# Nanobody swaps against ribonuclease P protein

The target is the ribonuclease P protein component of a Peptococcaceae bacterium.

Target sequence: MGCFNILKKRRDFRKTYAGGKVVADGHLVIYYKANNLGISRFGFSVSKKVGCAVKRNKVRRILKEICRKNQEKFLNGRDYVIVSRPGIVGKSYQKVSEILLSNLRRLG

Starting nanobody, numbered sequentially: QVQLVESGGGVVQAGGSLRLSCAASGSISSISIMAWYRQAPGNVRRLVAAIRPNGVILNYEDSVRGRFTISRDNAENTVSLQMNSLKPEDTAIYYCNVFDIEDEDMDLDESWGQGTQVTVSS

Predicted starting complex, target first:
Amino acid sequence: MGCFNILKKRRDFRKTYAGGKVVADGHLVIYYKANNLGISRFGFSVSKKVGCAVKRNKVRRILKEICRKNQEKFLNGRDYVIVSRPGIVGKSYQKVSEILLSNLRRLG
Amino acid sequence: QVQLVESGGGVVQAGGSLRLSCAASGSISSISIMAWYRQAPGNVRRLVAAIRPNGVILNYEDSVRGRFTISRDNAENTVSLQMNSLKPEDTAIYYCNVFDIEDEDMDLDESWGQGTQVTVSS
Repeated sequence: MGCFNILKKRRDFRKTYAGGKVVADGHLVIYYKANNLGISRFGFSVSKKVGCAVKRNKVRRILKEICRKNQEKFLNGRDYVIVSRPGIVGKSYQKVSEILLSNLRRLG
Repeated sequence: QVQLVESGGGVVQAGGSLRLSCAASGSISSISIMAWYRQAPGNVRRLVAAIRPNGVILNYEDSVRGRFTISRDNAENTVSLQMNSLKPEDTAIYYCNVFDIEDEDMDLDESWGQGTQVTVSS
């Protein structure tokens, strides 16, 4: 398991949103874009409709941990932004993991 | 806040066609995703199709592939769904959705329309 790299800069989120590829369902949206870094980086965003900041931060932490534990299932050399929707709220860690992983199969 | 107004729903016989339209009022960003979802009675709301501002189609639900076409007019901030070869299974409330970015914290904001009923009779 390699280092888990976080996408932090506003500019990098915007580049990923604007120019990346996307898979989506009613629970998650995954933006991803090739980078030239030889590593993958992960950004986490939460729909404002999820609720207050406490709820959004809880969802963000769950998704971050799932991605950290499953890095090998992502394409390498990509910037990812994982966006959660309200349908994620209240689901167990395992259920959220299943939802995320099912979307990864659509990345190609 | 973006407001979405759907139109074009109605009752149609199986094999027929309908065109749904959704207009967004207010500003949406150049990276927004517009989409159609549907909810059949007793079921969860599911994605039908989604489209990026550059016209790239993100997904079609398997059951509608080849029959439905999503399109987008950025000048009018409008997303449309052309529905051909309609089946009774397509009966649902169809919802327009915009998924867009808020600059302050890079978290996305989404807006839903009120929905438009599509009923396909056999």

All structures and outcomes here come from computer predictions of the interface, not from measurements.

## Round 1: Phe99→Ile

The binder's Phe99, in CDR3, rests against target Val29 and Arg85. What does a smaller, branched side chain do?

Result: The swap is predicted to stabilize the complex and enters the working design. Ile99 keeps only the Val29 contact, so a compact hydrophobic group probably fits better here.

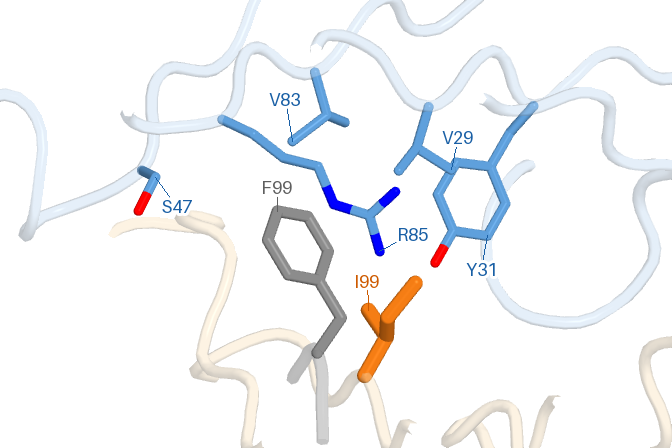
Phe99→Ile near target Val29 and Arg85, with the old side chain gray, the new one orange and target residues blue. Here and below, any dashes link polar atoms that lie close in one sampled model; some don't hold up in repeat predictions, and the text doesn't count them.

## Round 2: Asp107→Gln, Glu110→Trp

In CDR3, Asp107 touches target Lys48, and Glu110 forms a salt bridge with target Arg85. What happens without these acids?

Result: A much weaker binder is expected, and both swaps are dropped. Gln107 hydrogen-bonds to target Ser45 and Ser47, but Trp110 finds no lasting partner. Losing negative charge beside basic residues is the likely cost.

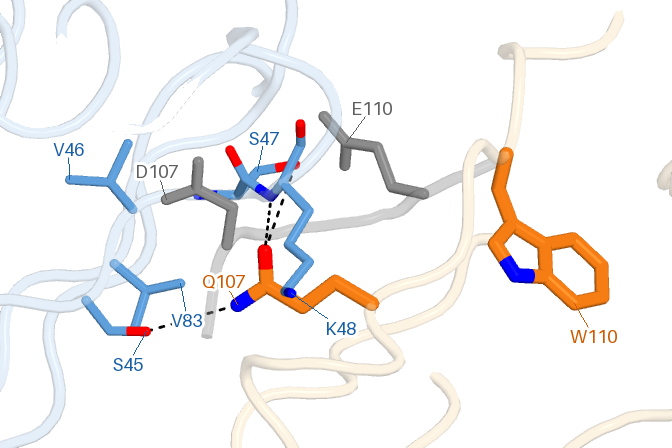
Asp107→Gln and Glu110→Trp near target Ser45, Ser47 and Lys48, with the old binder overlaid on the new pose.

## Round 3: Asp103→Glu, Glu110→Asp

Asp103, also in CDR3, hydrogen-bonds through its backbone to target Arg10, while Glu110 pairs with Arg85. Does acid length matter?

Result: This version is predicted to bind more tightly and becomes the working design. Glu103 reaches target Arg14 for a new salt bridge. Asp110 retains Arg85 and adds a backbone hydrogen bond to target Lys49. Either gain could contribute.

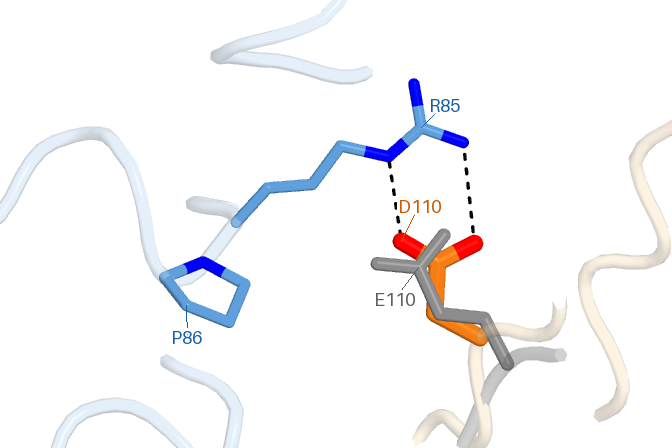
Glu110→Asp beside target Arg85 and Pro86.

## Round 4: Ile99→Tyr

Ile99 leans on target Val29. How does a ring with a hydroxyl fare?

Result: The swap is predicted to destabilize the complex sharply and is discarded. Tyr99 hydrogen-bonds to target Tyr31 but leaves Val29, and binder Ile31 and Ile33 lose contacts. The site seems poorly suited to a bulky, polar-tipped group.

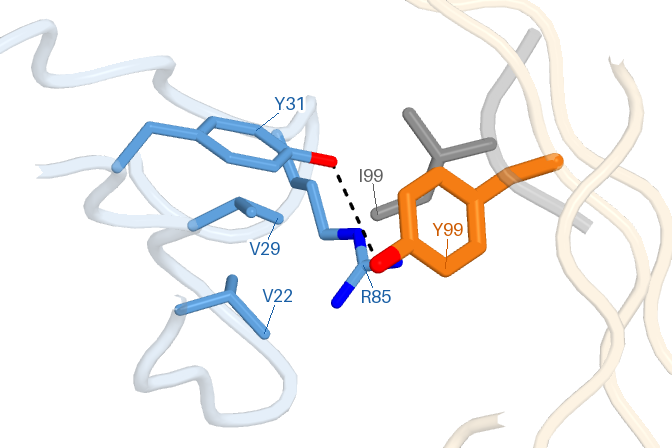
Ile99→Tyr among target Val29, Tyr31 and Arg85.

## Round 5: Asn97→Trp, Asp109→Ser

In CDR3, Asn97 hydrogen-bonds to target Arg85, and Asp109 forms a salt bridge with target Lys49. What follows from replacing both?

Result: Predicted binding is far weaker, so neither stays. Trp97 lies against target Val29 and Arg85, Ser109 has no stable contact, and binder Tyr37 loses Arg85. The added bulk apparently cannot make up for the lost polar bonds.

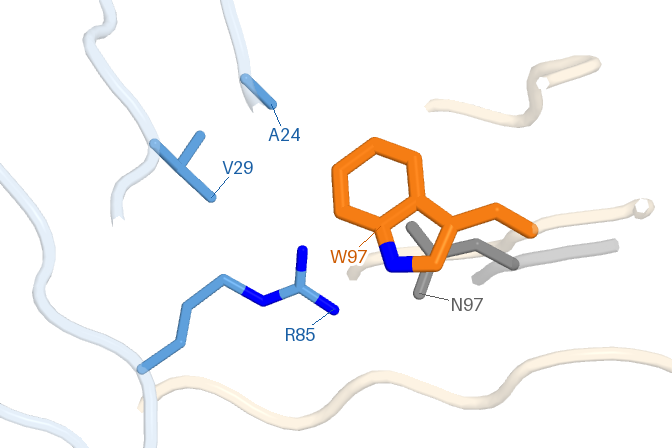
Asn97→Trp near target Val29 and Arg85.

## Round 6: Ile28→Leu, Ile101→Tyr, Glu104→Ser

Ile28 in CDR1 has no steady partner. In CDR3, Ile101 touches target Tyr17, and Glu104's backbone bonds to target Arg10. How does this trio fare?

Result: A stronger binder is expected, and all three join the working design. Tyr101 spans target Arg14 and Tyr17, while Leu28 and Ser104 behave like their predecessors. The ring's broader coverage is a plausible cause, though it is not tested alone.

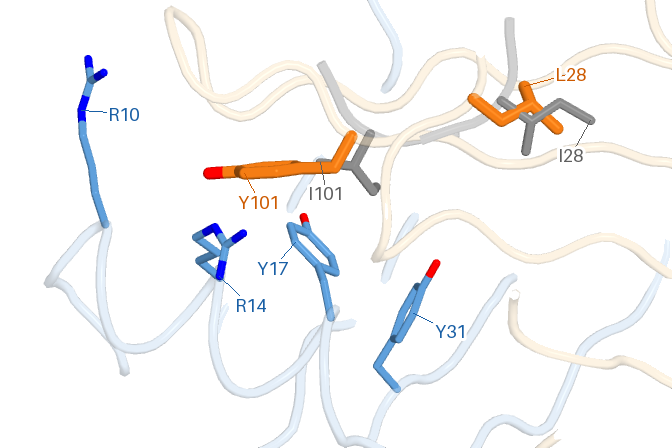
Ile101→Tyr and Ile28→Leu, with target Arg14 and Tyr17.

## Round 7: Ile31→Val, Asp107→Glu

Ile31 in CDR1 contacts target Arg14 and Ala18, while Asp107 now only brushes target Val46, Ser47 and Lys48. Do conservative swaps register?

Result: Predicted binding is essentially unchanged, and the working design stands. Val31 keeps Ala18 but not Arg14, and Glu107 grazes Lys48. Both preserve the old chemistry, which may be why little changes.

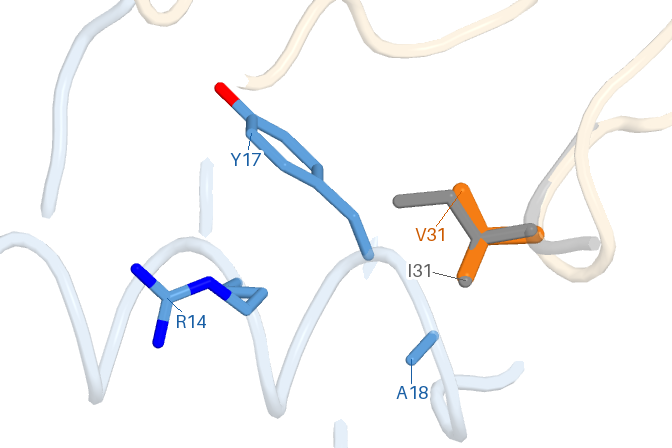
Ile31→Val beside target Arg14, Tyr17 and Ala18.

## Round 8: Ile31→Ser, Ile99→Pro, Asp110→Leu

Ile31 meets target Arg14 and Ala18, Ile99 meets Val29, and Asp110 engages Lys49 and Arg85. What if all three change character?

Result: The set is predicted to destabilize the complex greatly and is rejected. No reliable binding pose emerges, so contacts cannot explain the outcome.

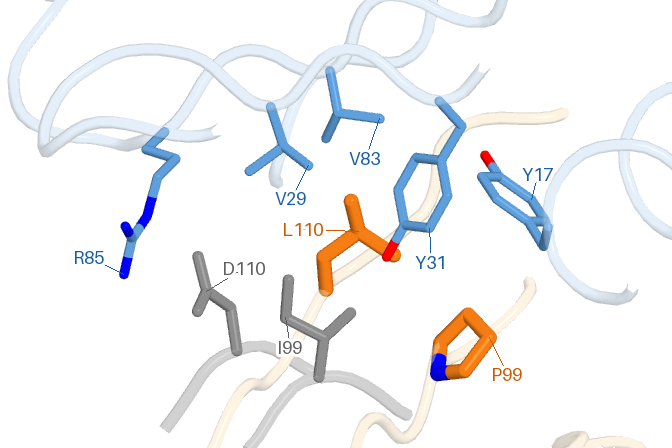
Asp110→Leu and Ile99→Pro, with target Val29 and Arg85.

## Round 9: Ile33→Gly, Asp105→Ser

Ile33 in CDR1 rests on target Tyr31, and Asp105 in CDR3 pairs with target Lys48. What does trimming both do?

Result: The design is predicted to bind more weakly and is set aside. The binder shifts, Gly33 makes no lasting contact, and Ser105's backbone bonds to target Arg10. Losing the hydrophobic support against Tyr31 may loosen the pose.

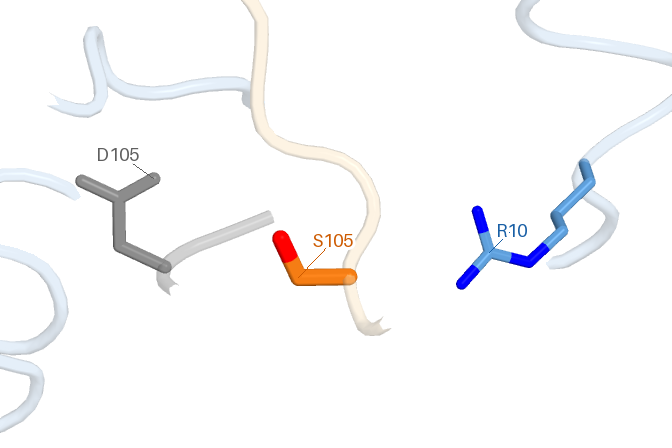
Asp105→Ser near target Arg10, with the old binder overlaid on the new pose.

## Round 10: Ile99→Tyr

Ile99 still touches target Val29. How does tyrosine fare now that position 101 has changed?

Result: Again a much weaker binder is expected, and Ile99 stays. The pose moves, and Tyr99 only skims target Val29, Tyr31 and Arg85, reinforcing the impression of a poor fit.

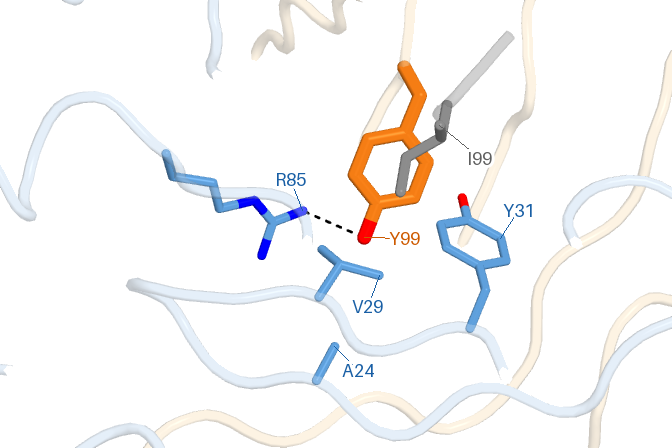
Ile99→Tyr with target Ala24, Val29, Tyr31 and Arg85.

## Round 11: Arg52→Leu, Leu108→Arg

Arg52 in CDR2 hydrogen-bonds to the backbone of target Tyr17, Ala18 and Gly20. Leu108 in CDR3 nestles against target Tyr17, Tyr31 and Val83. Can they trade chemistries?

Result: The exchange is predicted to destabilize the complex severely and is dropped. In a shifted pose, Leu52 grazes target Arg14, and Arg108's backbone bonds to target Ser45. Leucine's side chain cannot donate hydrogen bonds, and arginine probably suits the hydrophobic patch poorly.

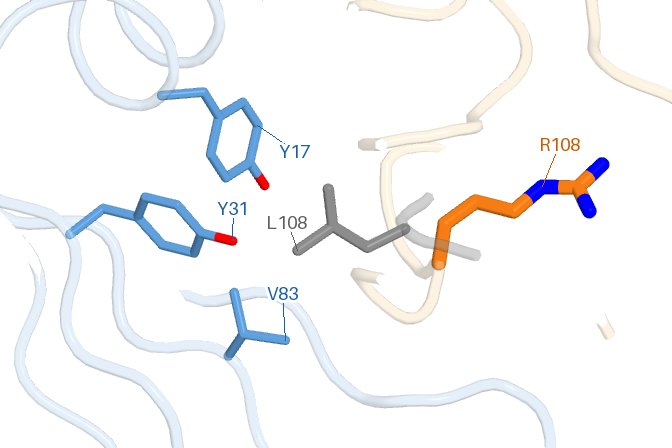
Leu108→Arg beside target Tyr17, Tyr31 and Val83.

## Round 12: Arg52→Asp, Asp105→Ser, Asp110→Tyr

Arg52 grips the target backbone, while Asp105 and Asp110 pair with target Lys48 and Arg85. What does redistributing the charges do?

Result: This variant is predicted to bind far more weakly and is not kept. The binder moves, Asp52 loses contact, and Ser105 brushes target Arg10. Tyr110 touches target Val29 and Val83 and hydrogen-bonds to Arg85, which apparently cannot offset the losses.

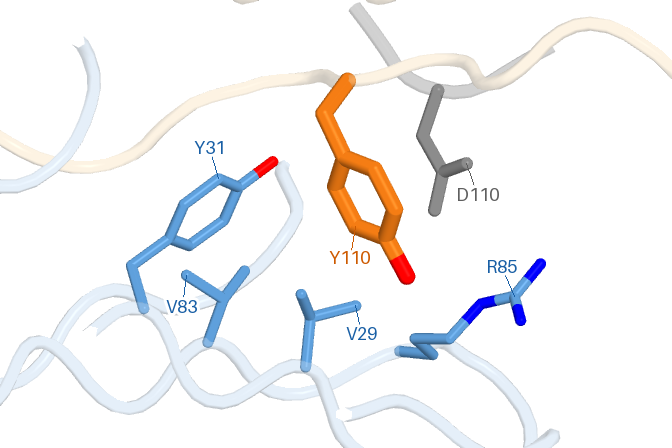
Asp110→Tyr among target Val29, Val83 and Arg85.

## Round 13: Leu58→Thr, Asn59→Ala, Asp110→Ser

In CDR2, Leu58 skims target Gly20 and Val22, and Asn59 hydrogen-bonds to Val22's backbone. Asp110 pairs with target Arg85. How do smaller residues fare?

Result: Expect a much weaker binder; the working design is unchanged. The pose shifts, leaving Thr58 and Ala59 grazing target Ala18 and Ser110 bonded to target Tyr31. The lost Val22 and Arg85 links may both matter.

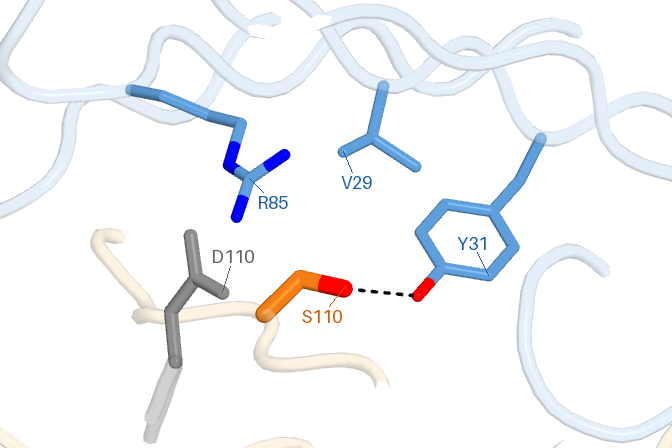
Asp110→Ser near target Tyr31 and Arg85.

## Round 14: Asn59→Gly, Asp105→Tyr

Asn59 bonds to the backbone of target Val22, and Asp105 pairs with target Lys48. What happens when one shrinks and the other grows?

Result: Weaker binding is predicted, and both are discarded. Gly59 loses contact. Tyr105 settles against target Arg10, Phe13, Arg14 and Tyr17, but binder Tyr101 and Glu103 lose their links to Arg14. The new ring may displace useful contacts.

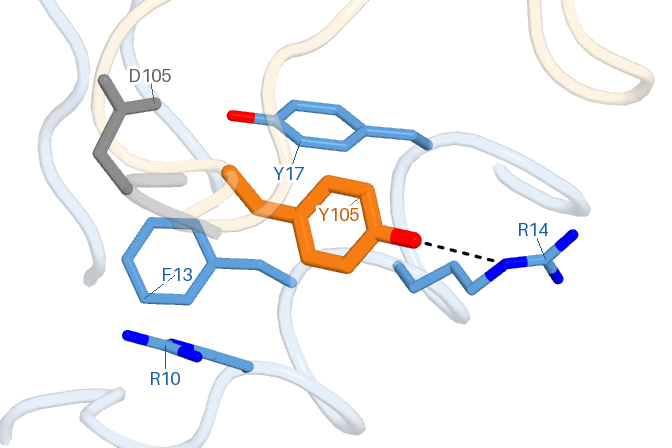
Asp105→Tyr with target Arg10, Phe13, Arg14 and Tyr17, the old binder overlaid on the new pose.

## Round 15: Ile33→Val, Ile99→Ala, Asp110→Glu

Ile33 and Ile99 touch target Tyr31 and Val29 respectively, and Asp110 pairs with Arg85. What comes of shorter hydrophobic groups and a longer acid?

Result: The swaps are predicted to destabilize the complex and are dropped. Glu110 preserves the salt bridge, but Val33 scarcely reaches Tyr31 and Ala99 has no steady partner. Reduced hydrophobic contact is the likelier cause.

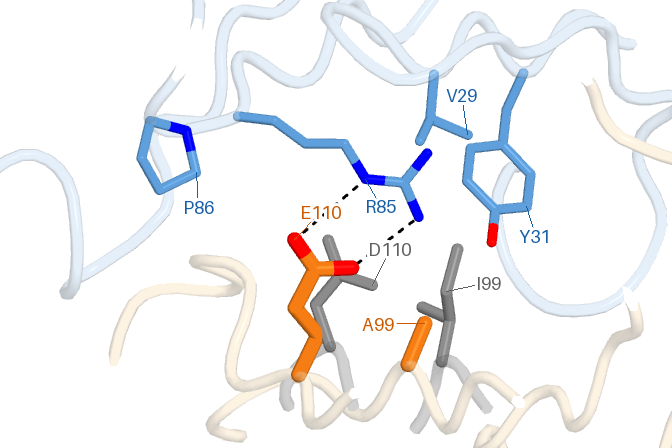
Asp110→Glu and Ile99→Ala near target Val29 and Arg85.

## Round 16: Asp105→Thr, Asp107→Glu

Asp105 pairs with target Lys48, which Asp107 only brushes. What is the effect of changing them together?

Result: Tighter binding is predicted, and both enter the working design. Thr105 has no steady contact, and Glu107 takes over the Lys48 salt bridge. Since Glu107 made no such bridge in round 7, removing the competing Asp105 may allow it.

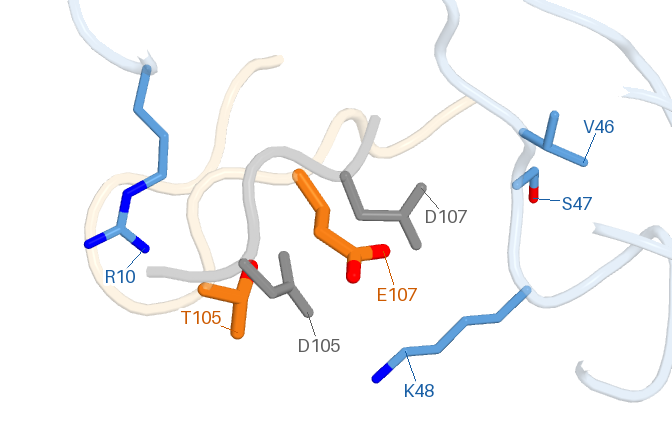
Asp107→Glu and Asp105→Thr near target Arg10 and Lys48.

## Round 17: Ile33→Pro

Ile33 lies against target Tyr31. How does proline fare here?

Result: A far weaker binder is expected, so Ile33 stays. Pro33 hardly meets Tyr31, and binder Glu107 loses its salt bridge. Proline may both remove hydrophobic contact and distort the backbone.

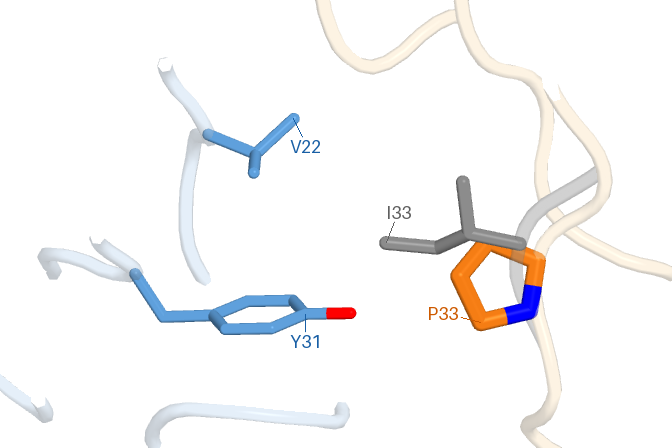
Ile33→Pro beside target Val22 and Tyr31.

## The resulting design

The best design is the working design from round 16, which combines the swaps of rounds 1, 3, 6 and 16. It is predicted to bind much more tightly than the start, with a confidently modelled interface.

Final sequence: QVQLVESGGGVVQAGGSLRLSCAASGSLSSISIMAWYRQAPGNVRRLVAAIRPNGVILNYEDSVRGRFTISRDNAENTVSLQMNSLKPEDTAIYYCNVIDYEESTMELDDSWGQGTQVTVSS

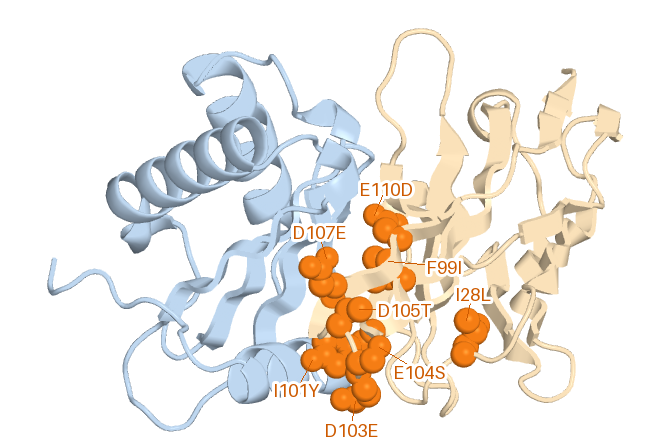
The whole final complex, with the target pale blue, the binder pale orange and changed side chains as orange spheres.

## What this target wants

The predictions favor hydrophobic contacts flanked by acids. Binder Ile33 covers target Tyr31, Ile99 meets Val29, Leu108 lies against Tyr17 and Val83, and Tyr101 spans Arg14 and Tyr17. Binder Glu103, Glu107 and Asp110 pair with target Arg14, Lys48 and Arg85 respectively.

They also favor keeping the hydrogen bonds from binder Arg52 and Asn59 to the target backbone, and from Tyr37 and Asn97 to target Arg85.

The clearest things to avoid, each tested alone, are tyrosine at binder position 99 and proline at 33. Shrinking those two residues, replacing Arg52 or Leu108, or removing the acid at 110 also accompanies weaker predicted binding, though always alongside other swaps.